The target was an Abi-like protein from Archangiaceae, possibly a single domain of it.

Target sequence: MILGRYLWNIALCQALYPALHSLEVAFRNRLHEALKLHFGVPSWFDMPWLLDREQDKVAAAKQELRKRNAPLEADRVVAELSFGDVIRQTLPHMPKHLRKRTEINKRMHTLRLLRNRVFHYEPIWHWEDLPRQHADLRQALEWFEPELLKLLCVPPLFEEVHSRGPAAYELDVR

Starting binder sequence: SFEKISPDLVFLLVLFVSMFGGVSEDELRESAGIDSSSEEDPSSRRRRLFLLAKRAFLRLSERSR

Folding the sequences together gives this model.
Amino acid sequence: MILGRYLWNIALCQALYPALHSLEVAFRNRLHEALKLHFGVPSWFDMPWLLDREQDKVAAAKQELRKRNAPLEADRVVAELSFGDVIRQTLPHMPKHLRKRTEINKRMHTLRLLRNRVFHYEPIWHWEDLPRQHADLRQALEWFEPELLKLLCVPPLFEEVHSRGPAAYELDVR
Amino acid sequence: SFEKISPDLVFLLVLFVSMFGGVSEDELRESAGIDSSSEEDPSSRRRRLFLLAKRAFLRLSERSR
């Protein structure tokens, strides 16, 4: 049983590792695109050129701030123009009613703890909510990019490894 | 500065580096807060936090290649 739990834990970590790594890559890539968009509009090279031209979007953004009786500061004008909903751009498939910092924080905190354990092969086998955490990981991957769900279809599948339990892993060792 | 820094972009950058990097959210906020001990505009503190978080993010991207 002690050896079975140890080997079972390794198998669980190996089943989760590709998805957790892909979450990091997807998140990094979406942030990289958000930064490129940020540099493309307000980059030093482009910003003075854009502002000198009185674009329709700049005028519309200023008008929206005036309608709300809000100060017309450059920071506010560019924010109104530009980036749209950065959370939507980074997590384009996250349901709208969930697109809040508190919800993102909550889910990513759980996944951070799981990732830290998995990447060091620390015990996760005893976590009663591990199947739920796997479902949360699947959902988070979908929020970034649904094509990443294909990684969860490549054996060994988490559900198969988890259902085998530790006793099966003692029998696999000679 | 003339660059707009979305609070949500800062949030996401800080979240990413705290999840995957060697810099905690508390460390980033302390560095930004130390530089703004006056009654400085929260927008200016957000700008500093953004620059610190972006630097940490780029270092992680360089290591990951």

All structures and binding outcomes described here were computed, and none was measured.

The first trial introduced Lys4Leu/Phe20Glu/Phe57Ile into the starting binder, the initial parent sequence. Lys4 had lain against target Ala79, Phe20 against target Glu24 and Arg115, and Phe57 against target Arg28, Leu31, His32 and Leu35. Once these substitutions were introduced, predicted binding became far weaker. No reliable bound arrangement emerged, but Glu20 may have been repelled by target Glu24, and the loss of both rings probably reduced packing.

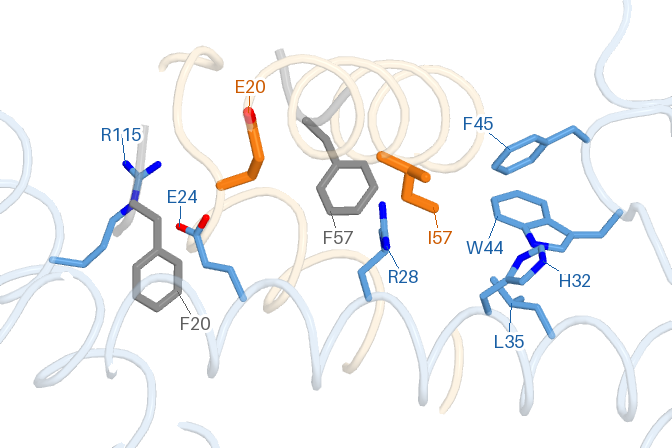
Phe57Ile and Phe20Glu (old side chains gray, new ones orange) are shown with target residues (blue) including Glu24, Arg28, His32 and Arg115. In every panel, a dashed line is a polar contact in that particular model; some don't hold up in repeat predictions, and the text doesn't count them.

Trial 2 tested Pro7Tyr/Ser18Gln/Met19Trp in the binder's first helix. Pro7 had grazed target Arg101, the Ser18 backbone had hydrogen-bonded to target Arg112, and Met19 had contacted target Met108 and Arg112. The variant was modelled as a severely compromised binder. Trp19 reached further, hydrogen-bonding to target Glu24 and Arg115, but the binder moved, losing the bond at position 18 and the contact of its Leu12 with target Phe27. The bulky indole may have gained contacts at its neighbours' expense.

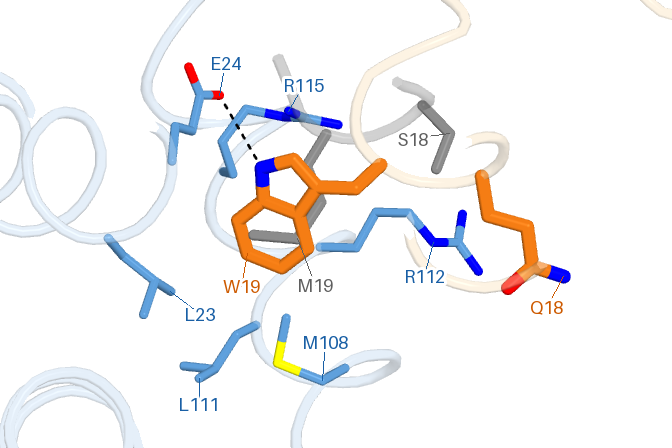
Met19Trp and Ser18Gln are shown with target Glu24, Met108, Arg112 and Arg115, with the parent superposed on the new pose.

In trial 3, Ser6Ala/Leu15Pro/Ser18Asn replaced a serine brushing target Val86, a leucine resting on target Phe27 and Met108, and the serine bonded to target Arg112. Carrying these substitutions, the binder was greatly impaired in predicted binding. It could not be placed with confidence, plausibly because proline, which lacks a backbone amide hydrogen, disrupted the first helix.

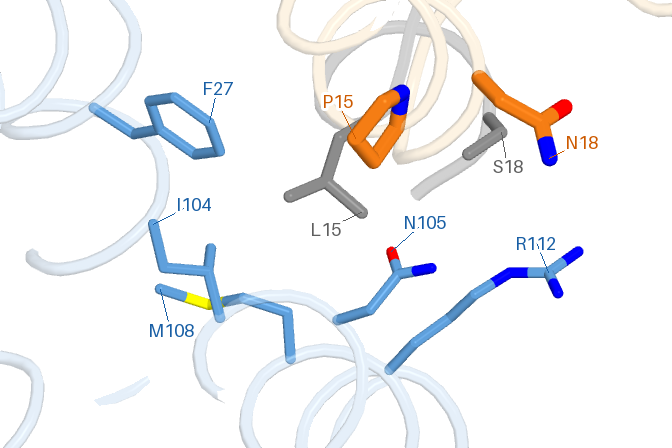
Leu15Pro and Ser18Asn are overlaid on the parent pose near target Phe27, Met108 and Arg112.

Trial 4 combined Lys4Glu/Leu12Phe/Met19Leu. Lys4 had touched target Ala79, Leu12 target Phe27, Val86, Ile87 and Thr90, and Met19 target Met108 and Arg112. With these changes, computed binding became much weaker. Phe12 additionally reached target Leu91, but the binder shifted, separating its Phe16 from target Glu24 and its Phe57 from target Leu35. Either the larger ring or the branched Leu19 could have disturbed the fit.

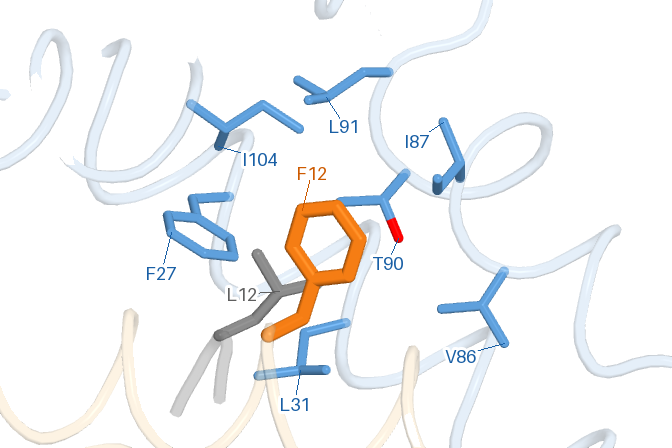
Leu12Phe is shown among target Phe27, Val86, Ile87, Thr90 and Leu91.

Trial 5, Ile5Leu/Met19Leu, altered a loop residue with no stable target contact and the methionine beside target Met108 and Arg112. The variant behaved in the prediction as a far poorer binder. Leu5 met target Phe39 and Leu19 added target Phe27, yet the binder was displaced, its Leu13 leaving target Leu31 and its Phe50 leaving target Leu35. The flexible, unbranched methionine may suit this site better, although neither substitution was isolated.

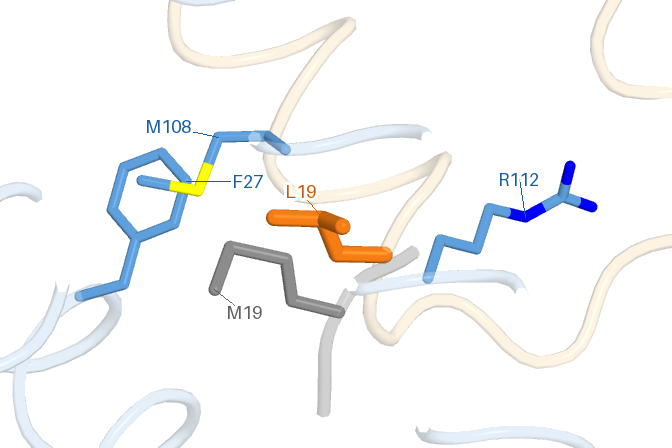
Met19Leu is shown with target Phe27, Met108 and Arg112, with the parent superposed on the new pose.

Trial 6 introduced Leu9Ala/Ser37Asp/Leu58Val. Leu9 had contacted target His38 and Val86, whereas Ser37 and Leu58 had no consistent partner. Carrying these substitutions, the binder was improved in predicted binding, and it became the parent sequence. Ala9 retained target Val86, and the binder settled into a new position, with Val58 against target Phe45, Phe50 against target Trp44 and the Ser6 backbone bonded to target His38. Engagement of this aromatic target loop may have outweighed the contacts lost by binder Leu12 and Leu13, but no single substitution could be credited.

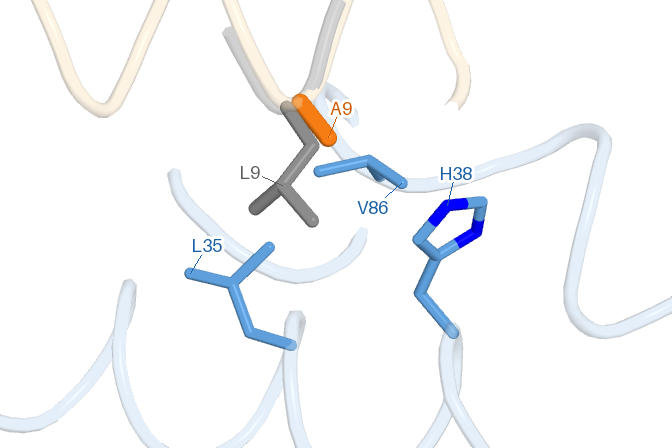
Leu9Ala is shown with target Leu35, His38 and Val86, with the earlier binder superposed on the new pose.

In trial 7, Glu3Gln/Leu51Asn/Lys54Glu, only Lys54 had been steadily engaged, lying against target Trp44 and Phe45. Once the substitutions were made, the design became a much weaker binder in the model. The binder moved, its Val58 lost target Phe45, and Glu54 sat near target Asp46. Repulsion between these carboxylates was a plausible cause, as was the low helix propensity of Asn51.

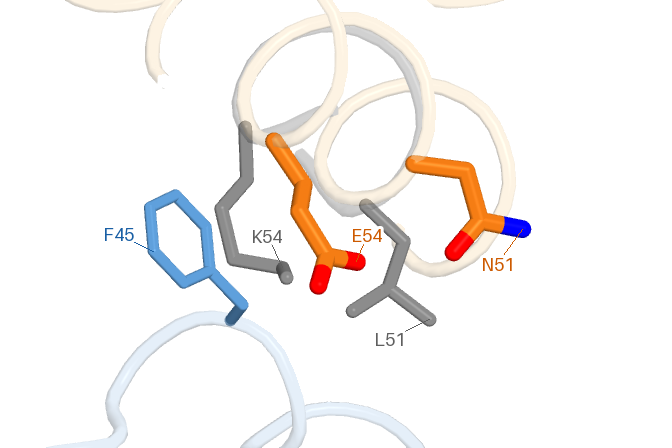
Lys54Glu and Leu51Asn are shown with target Phe45, with the parent superposed on the new pose.

Trial 8, Phe2Ile/Lys54Ser, replaced a ring touching target Met47 and the lysine on target Trp44 and Phe45. The variant was predicted to be about equivalent to the parent sequence, which was retained. Ile2 made no lasting contact and Ser54 only skimmed target Trp44, suggesting that neither original side chain contributed much.

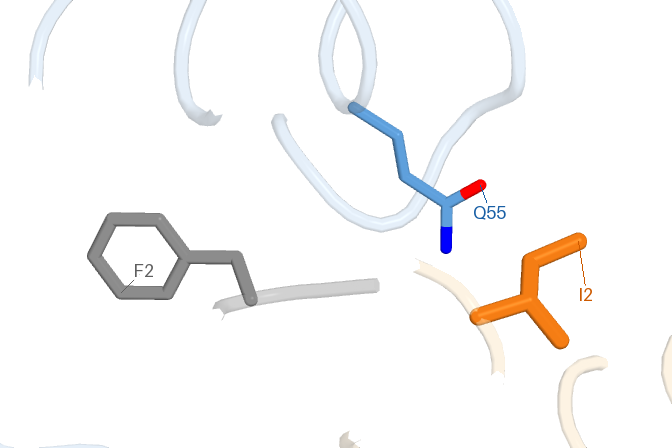
Phe2Ile is shown with target Gln55, with the parent superposed on the new pose.

Trial 9 placed Leu51Arg/Phe57Ile in the binder's third helix. Leu51 had lacked a steady partner, while Phe57 had rested on target Arg28 and Trp44. With this pair, the binder was severely impaired in computed binding. Ile57 kept the same neighbours despite a shift of the binder, so the contacts did not explain the loss. A flat ring may cover arginine and tryptophan better than a branched side chain does.

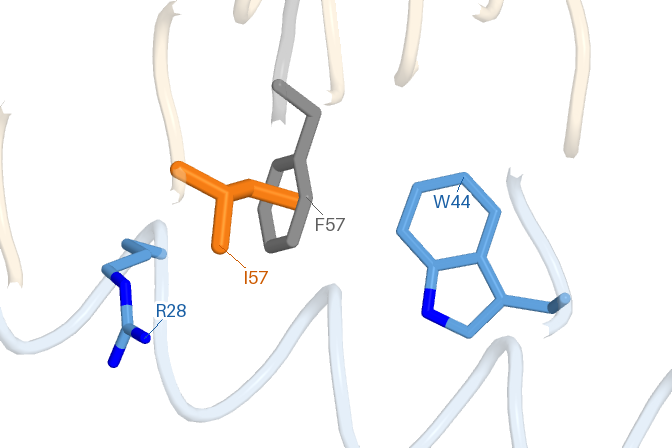
Phe57Ile is shown beside target Arg28 and Trp44.

Trial 10 tested Arg47Ala/Lys54Ser. Arg47 had hydrogen-bonded to target Gln55, and Lys54 had lain along target Trp44 and Phe45. After these substitutions, predicted binding was neither appreciably tighter nor weaker, and the parent sequence stood. Ala47 only grazed target Leu50, as Ser54 did the two target rings, so the lost interactions appeared dispensable.

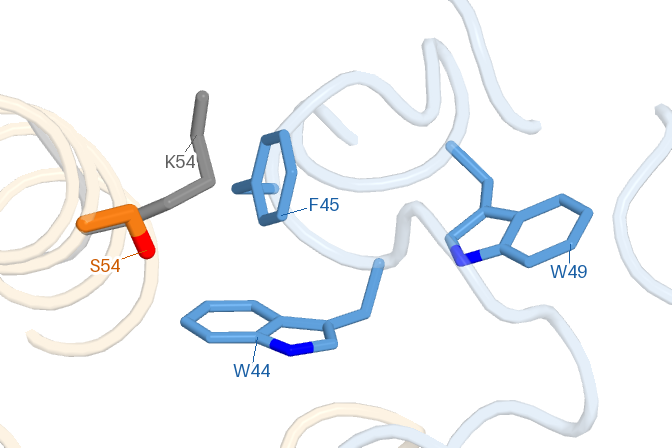
Lys54Ser is shown with target Trp44, Phe45 and Trp49.

In trial 11, Glu3Val/Asp8Ile removed an unengaged glutamate and an aspartate that had touched target Ile87 and formed a salt bridge with target Arg101. The variant was modelled as a compromised binder. Val3 reached target Phe39, and Ile8 met target Phe83, Val86 and Ile87. This added nonpolar contact apparently did not repay the loss of the salt bridge and of binder Leu12's contact with target Val86.

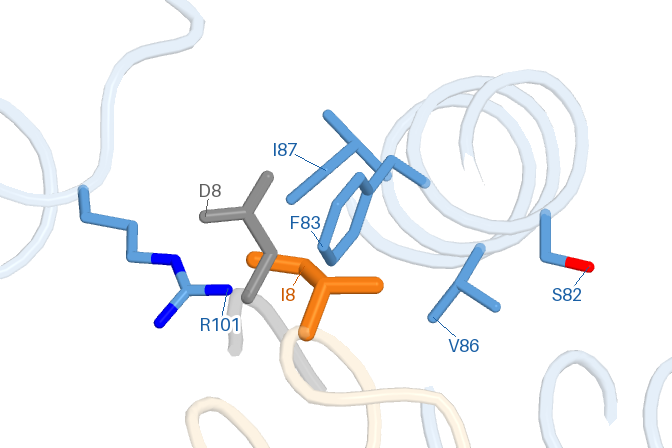
Asp8Ile is shown with target Phe83, Val86, Ile87 and Arg101.

Trial 12 combined Phe11Tyr/Met19Phe/Val58Ile. Phe11 had contacted target Arg101, Ile104 and Asn105, Met19 target Phe27, Met108 and Arg112, and Val58 target Phe45. Carrying these substitutions, the binder fell far below the parent sequence in predicted binding. No dependable complex was obtained. Each replacement added bulk, making crowding a possible cause, perhaps around the rigid ring at position 19.

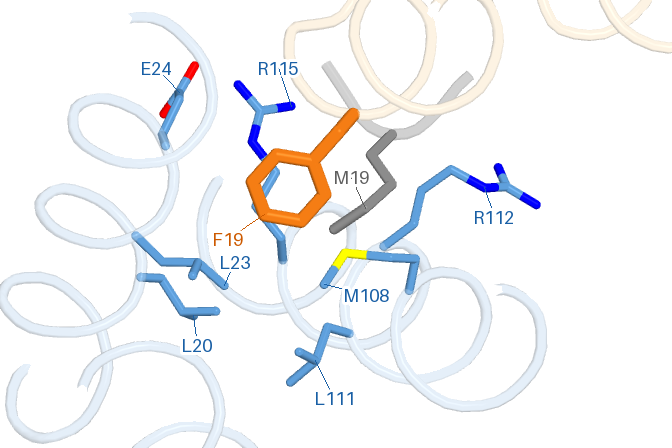
Met19Phe is shown among target Leu23, Glu24, Met108, Leu111 and Arg112.

Trial 13 introduced Phe2Tyr/Pro7Lys/Phe11Val. Phe2 had touched target Met47, Pro7 had brushed target Arg101, and Phe11 had spanned target Arg101, Ile104 and Asn105. Once these were replaced, modelled binding became weaker. Tyr2 merely grazed target Gln55, Val11 kept only target Arg101, and Lys7 brought a positive charge near that arginine. Both repulsion and reduced packing may have contributed.

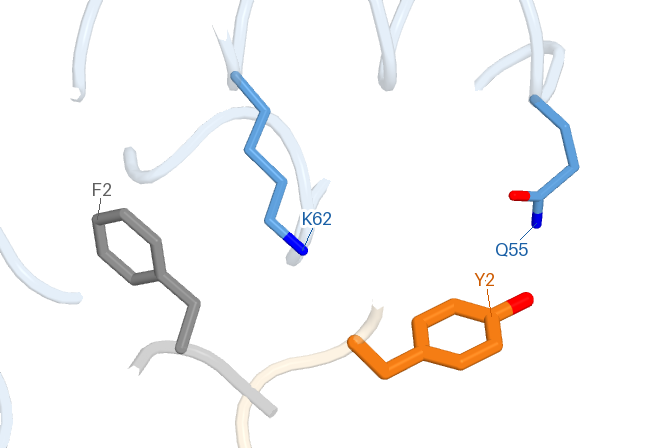
Phe2Tyr is shown with target Gln55 and Lys62, with the parent superposed on the new pose.

Trial 14, Met19Leu/Phe57Pro, changed the methionine on target Phe27, Met108 and Arg112 and the ring on target Arg28 and Trp44. The variant behaved computationally as a severely compromised binder. Its placement was too uncertain to assign contacts. Proline probably distorted the third helix, and Leu19 may have added to the damage.

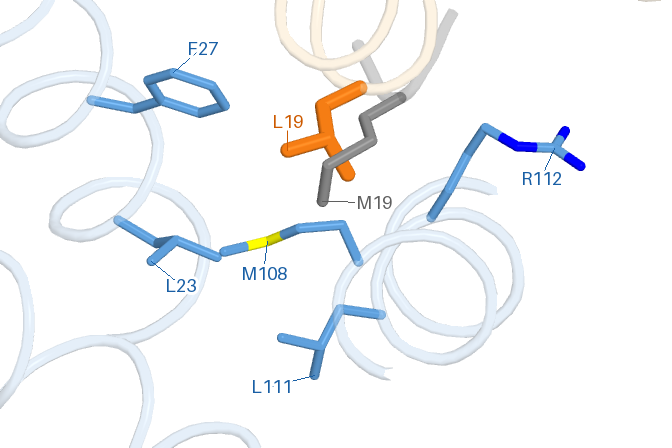
Met19Leu is shown among target Leu23, Phe27, Met108, Leu111 and Arg112.

Trial 15 tested Phe11Met/Phe20Tyr. Phe11 had covered target Arg101, Ile104 and Asn105, and Phe20 target Leu23, Glu24, Phe27 and Arg115. Carrying both substitutions, the binder was essentially unchanged in predicted binding and was not taken forward. Met11 contacted target Ile87 and Arg101, while Tyr20 kept target Glu24 and Arg115. A long nonpolar side chain at position 11 and an aromatic one at position 20 seemed sufficient.

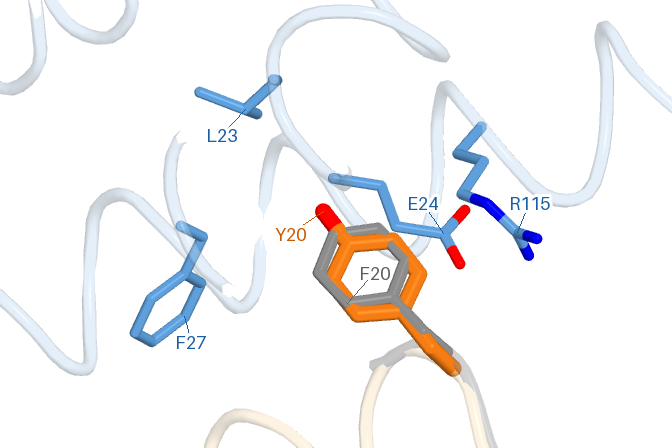
Phe20Tyr is shown with target Leu23, Glu24, Phe27 and Arg115.

In trial 16, Ser6Val/Pro7Glu/Lys54Leu replaced the serine bonded through its backbone to target His38, the proline near target Arg101 and the lysine on target Trp44 and Phe45. With these changes, computed binding became neither tighter nor weaker, and the parent sequence was kept. Glu7 formed a salt bridge with target Arg101, Val6 met target Phe39 and Leu54 retained target Trp44. These gains may have been offset as binder Phe50 and Val58 left the target's aromatic loop.

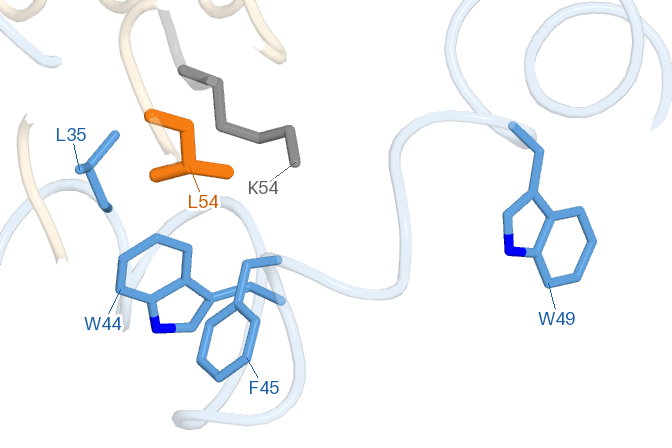
Lys54Leu is shown with target Leu35, Trp44, Phe45 and Trp49.

Trial 17 combined Lys4Leu/Ala9Met/Lys54Trp. Lys4 had skimmed target His38, Ala9 had touched target Val86, and Lys54 had rested on target Trp44 and Phe45. The variant was modelled as roughly equivalent to the parent sequence and was not adopted. Met9 added target Leu35 and His38, and Trp54 lay against target Trp44 and Pro48, but binder Phe16 lost target Leu31 and binder Phe50 lost target Trp44. Contacts seemed to have been traded, and position 9 apparently did not require a small residue.

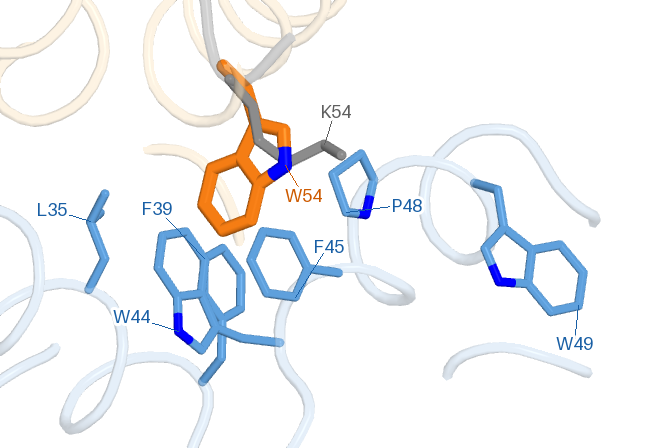
Lys54Trp is shown with target Trp44, Phe45, Pro48 and Trp49.

Trial 18 introduced Leu60Ile/Ser64Leu near the end of the binder's third helix, where neither residue had made steady contact with the target. Carrying this pair, the binder was improved in predicted binding and became the parent sequence. Leu64 lay across target Glu24, Val25 and Arg28, whereas Ile60 only brushed target Glu24. Binder Arg63 formed a salt bridge with that glutamate, although it also approached the like charge of target Arg115, and binder Phe57 regained target His32. The extended interface was the likely benefit, though the substitutions were not tested separately.

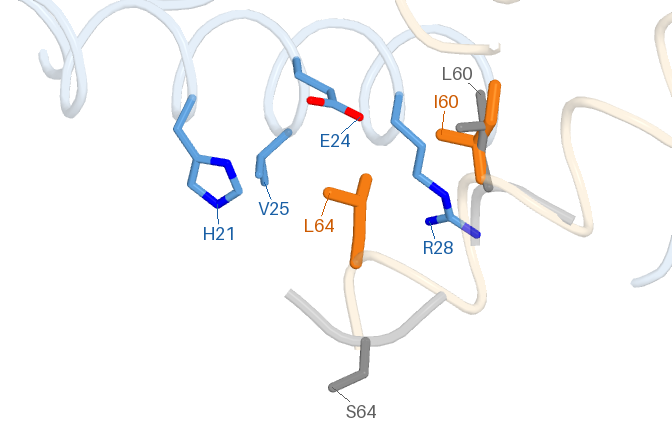
Ser64Leu and Leu60Ile are shown with target His21, Glu24, Val25 and Arg28, with the earlier binder superposed on the new pose.

Trial 19 tested Phe50Met/Ile60Pro/Leu64Met. Phe50 had contacted target Phe39 and Trp44, Ile60 had grazed target Glu24, and Leu64 had covered target Glu24, Val25 and Arg28. Once these substitutions were introduced, predicted binding became far weaker. The binder shifted, Met50 kept only target Trp44, Pro60 and Met64 made no stable contact, and the salt bridge of binder Arg63 disappeared. Proline plausibly disturbed the end of the helix and drew it away from the target.

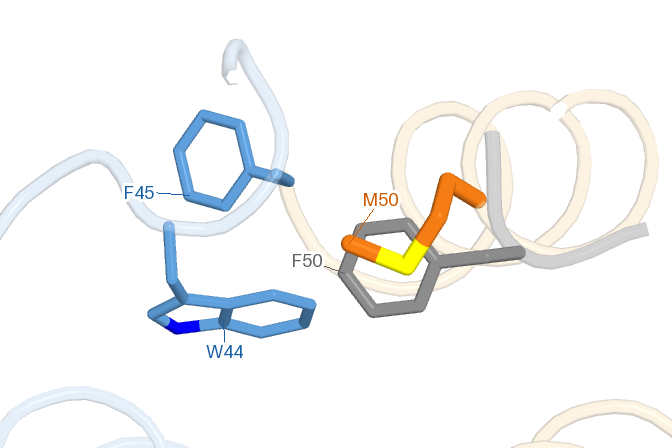
Phe50Met is shown with target Trp44 and Phe45, with the parent superposed on the new pose.

The best design overall was that of trial 18, which carried Leu9Ala/Ser37Asp/Leu58Val/Leu60Ile/Ser64Leu. It was predicted to bind far better than the starting binder, and its interface was modelled with confidence.

Final binder sequence: SFEKISPDAVFLLVLFVSMFGGVSEDELRESAGIDSDSEEDPSSRRRRLFLLAKRAFVRISERLR

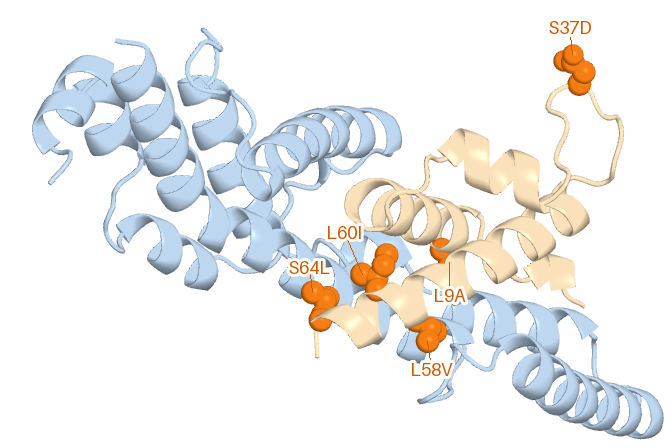
The final complex is shown with the target in pale blue, the binder in pale orange and the side chains that differ from the start as orange spheres.

The predictions favored a first helix presenting nonpolar Leu12, Leu15 and Phe16 to the target surface formed by Phe27, Leu31, Val86, Ile87 and Met108. Around these, they favored an acidic binder residue at position 8 opposite target Arg101, phenylalanine or methionine at 11, methionine at 19 and an aromatic ring at 20. On the third helix, the preferred arrangement placed Phe57 against target Arg28, Leu31, His32 and Trp44, with Phe50 and Val58 on the target's aromatic loop, Leu64 by target Val25 and Arg63 paired with target Glu24. Binder position 9 accommodated alanine or methionine, and position 54 lysine, serine, leucine or tryptophan.

The predictions disfavored proline at helical positions 15, 57 and 60, every tested replacement of binder Ser18, Met19 or Phe57, and new like charges near target Glu24, Asp46 or Arg101. Because substitutions always came in groups, these preferences remain inferences. New contacts often brought no predicted gain when existing ones were lost elsewhere.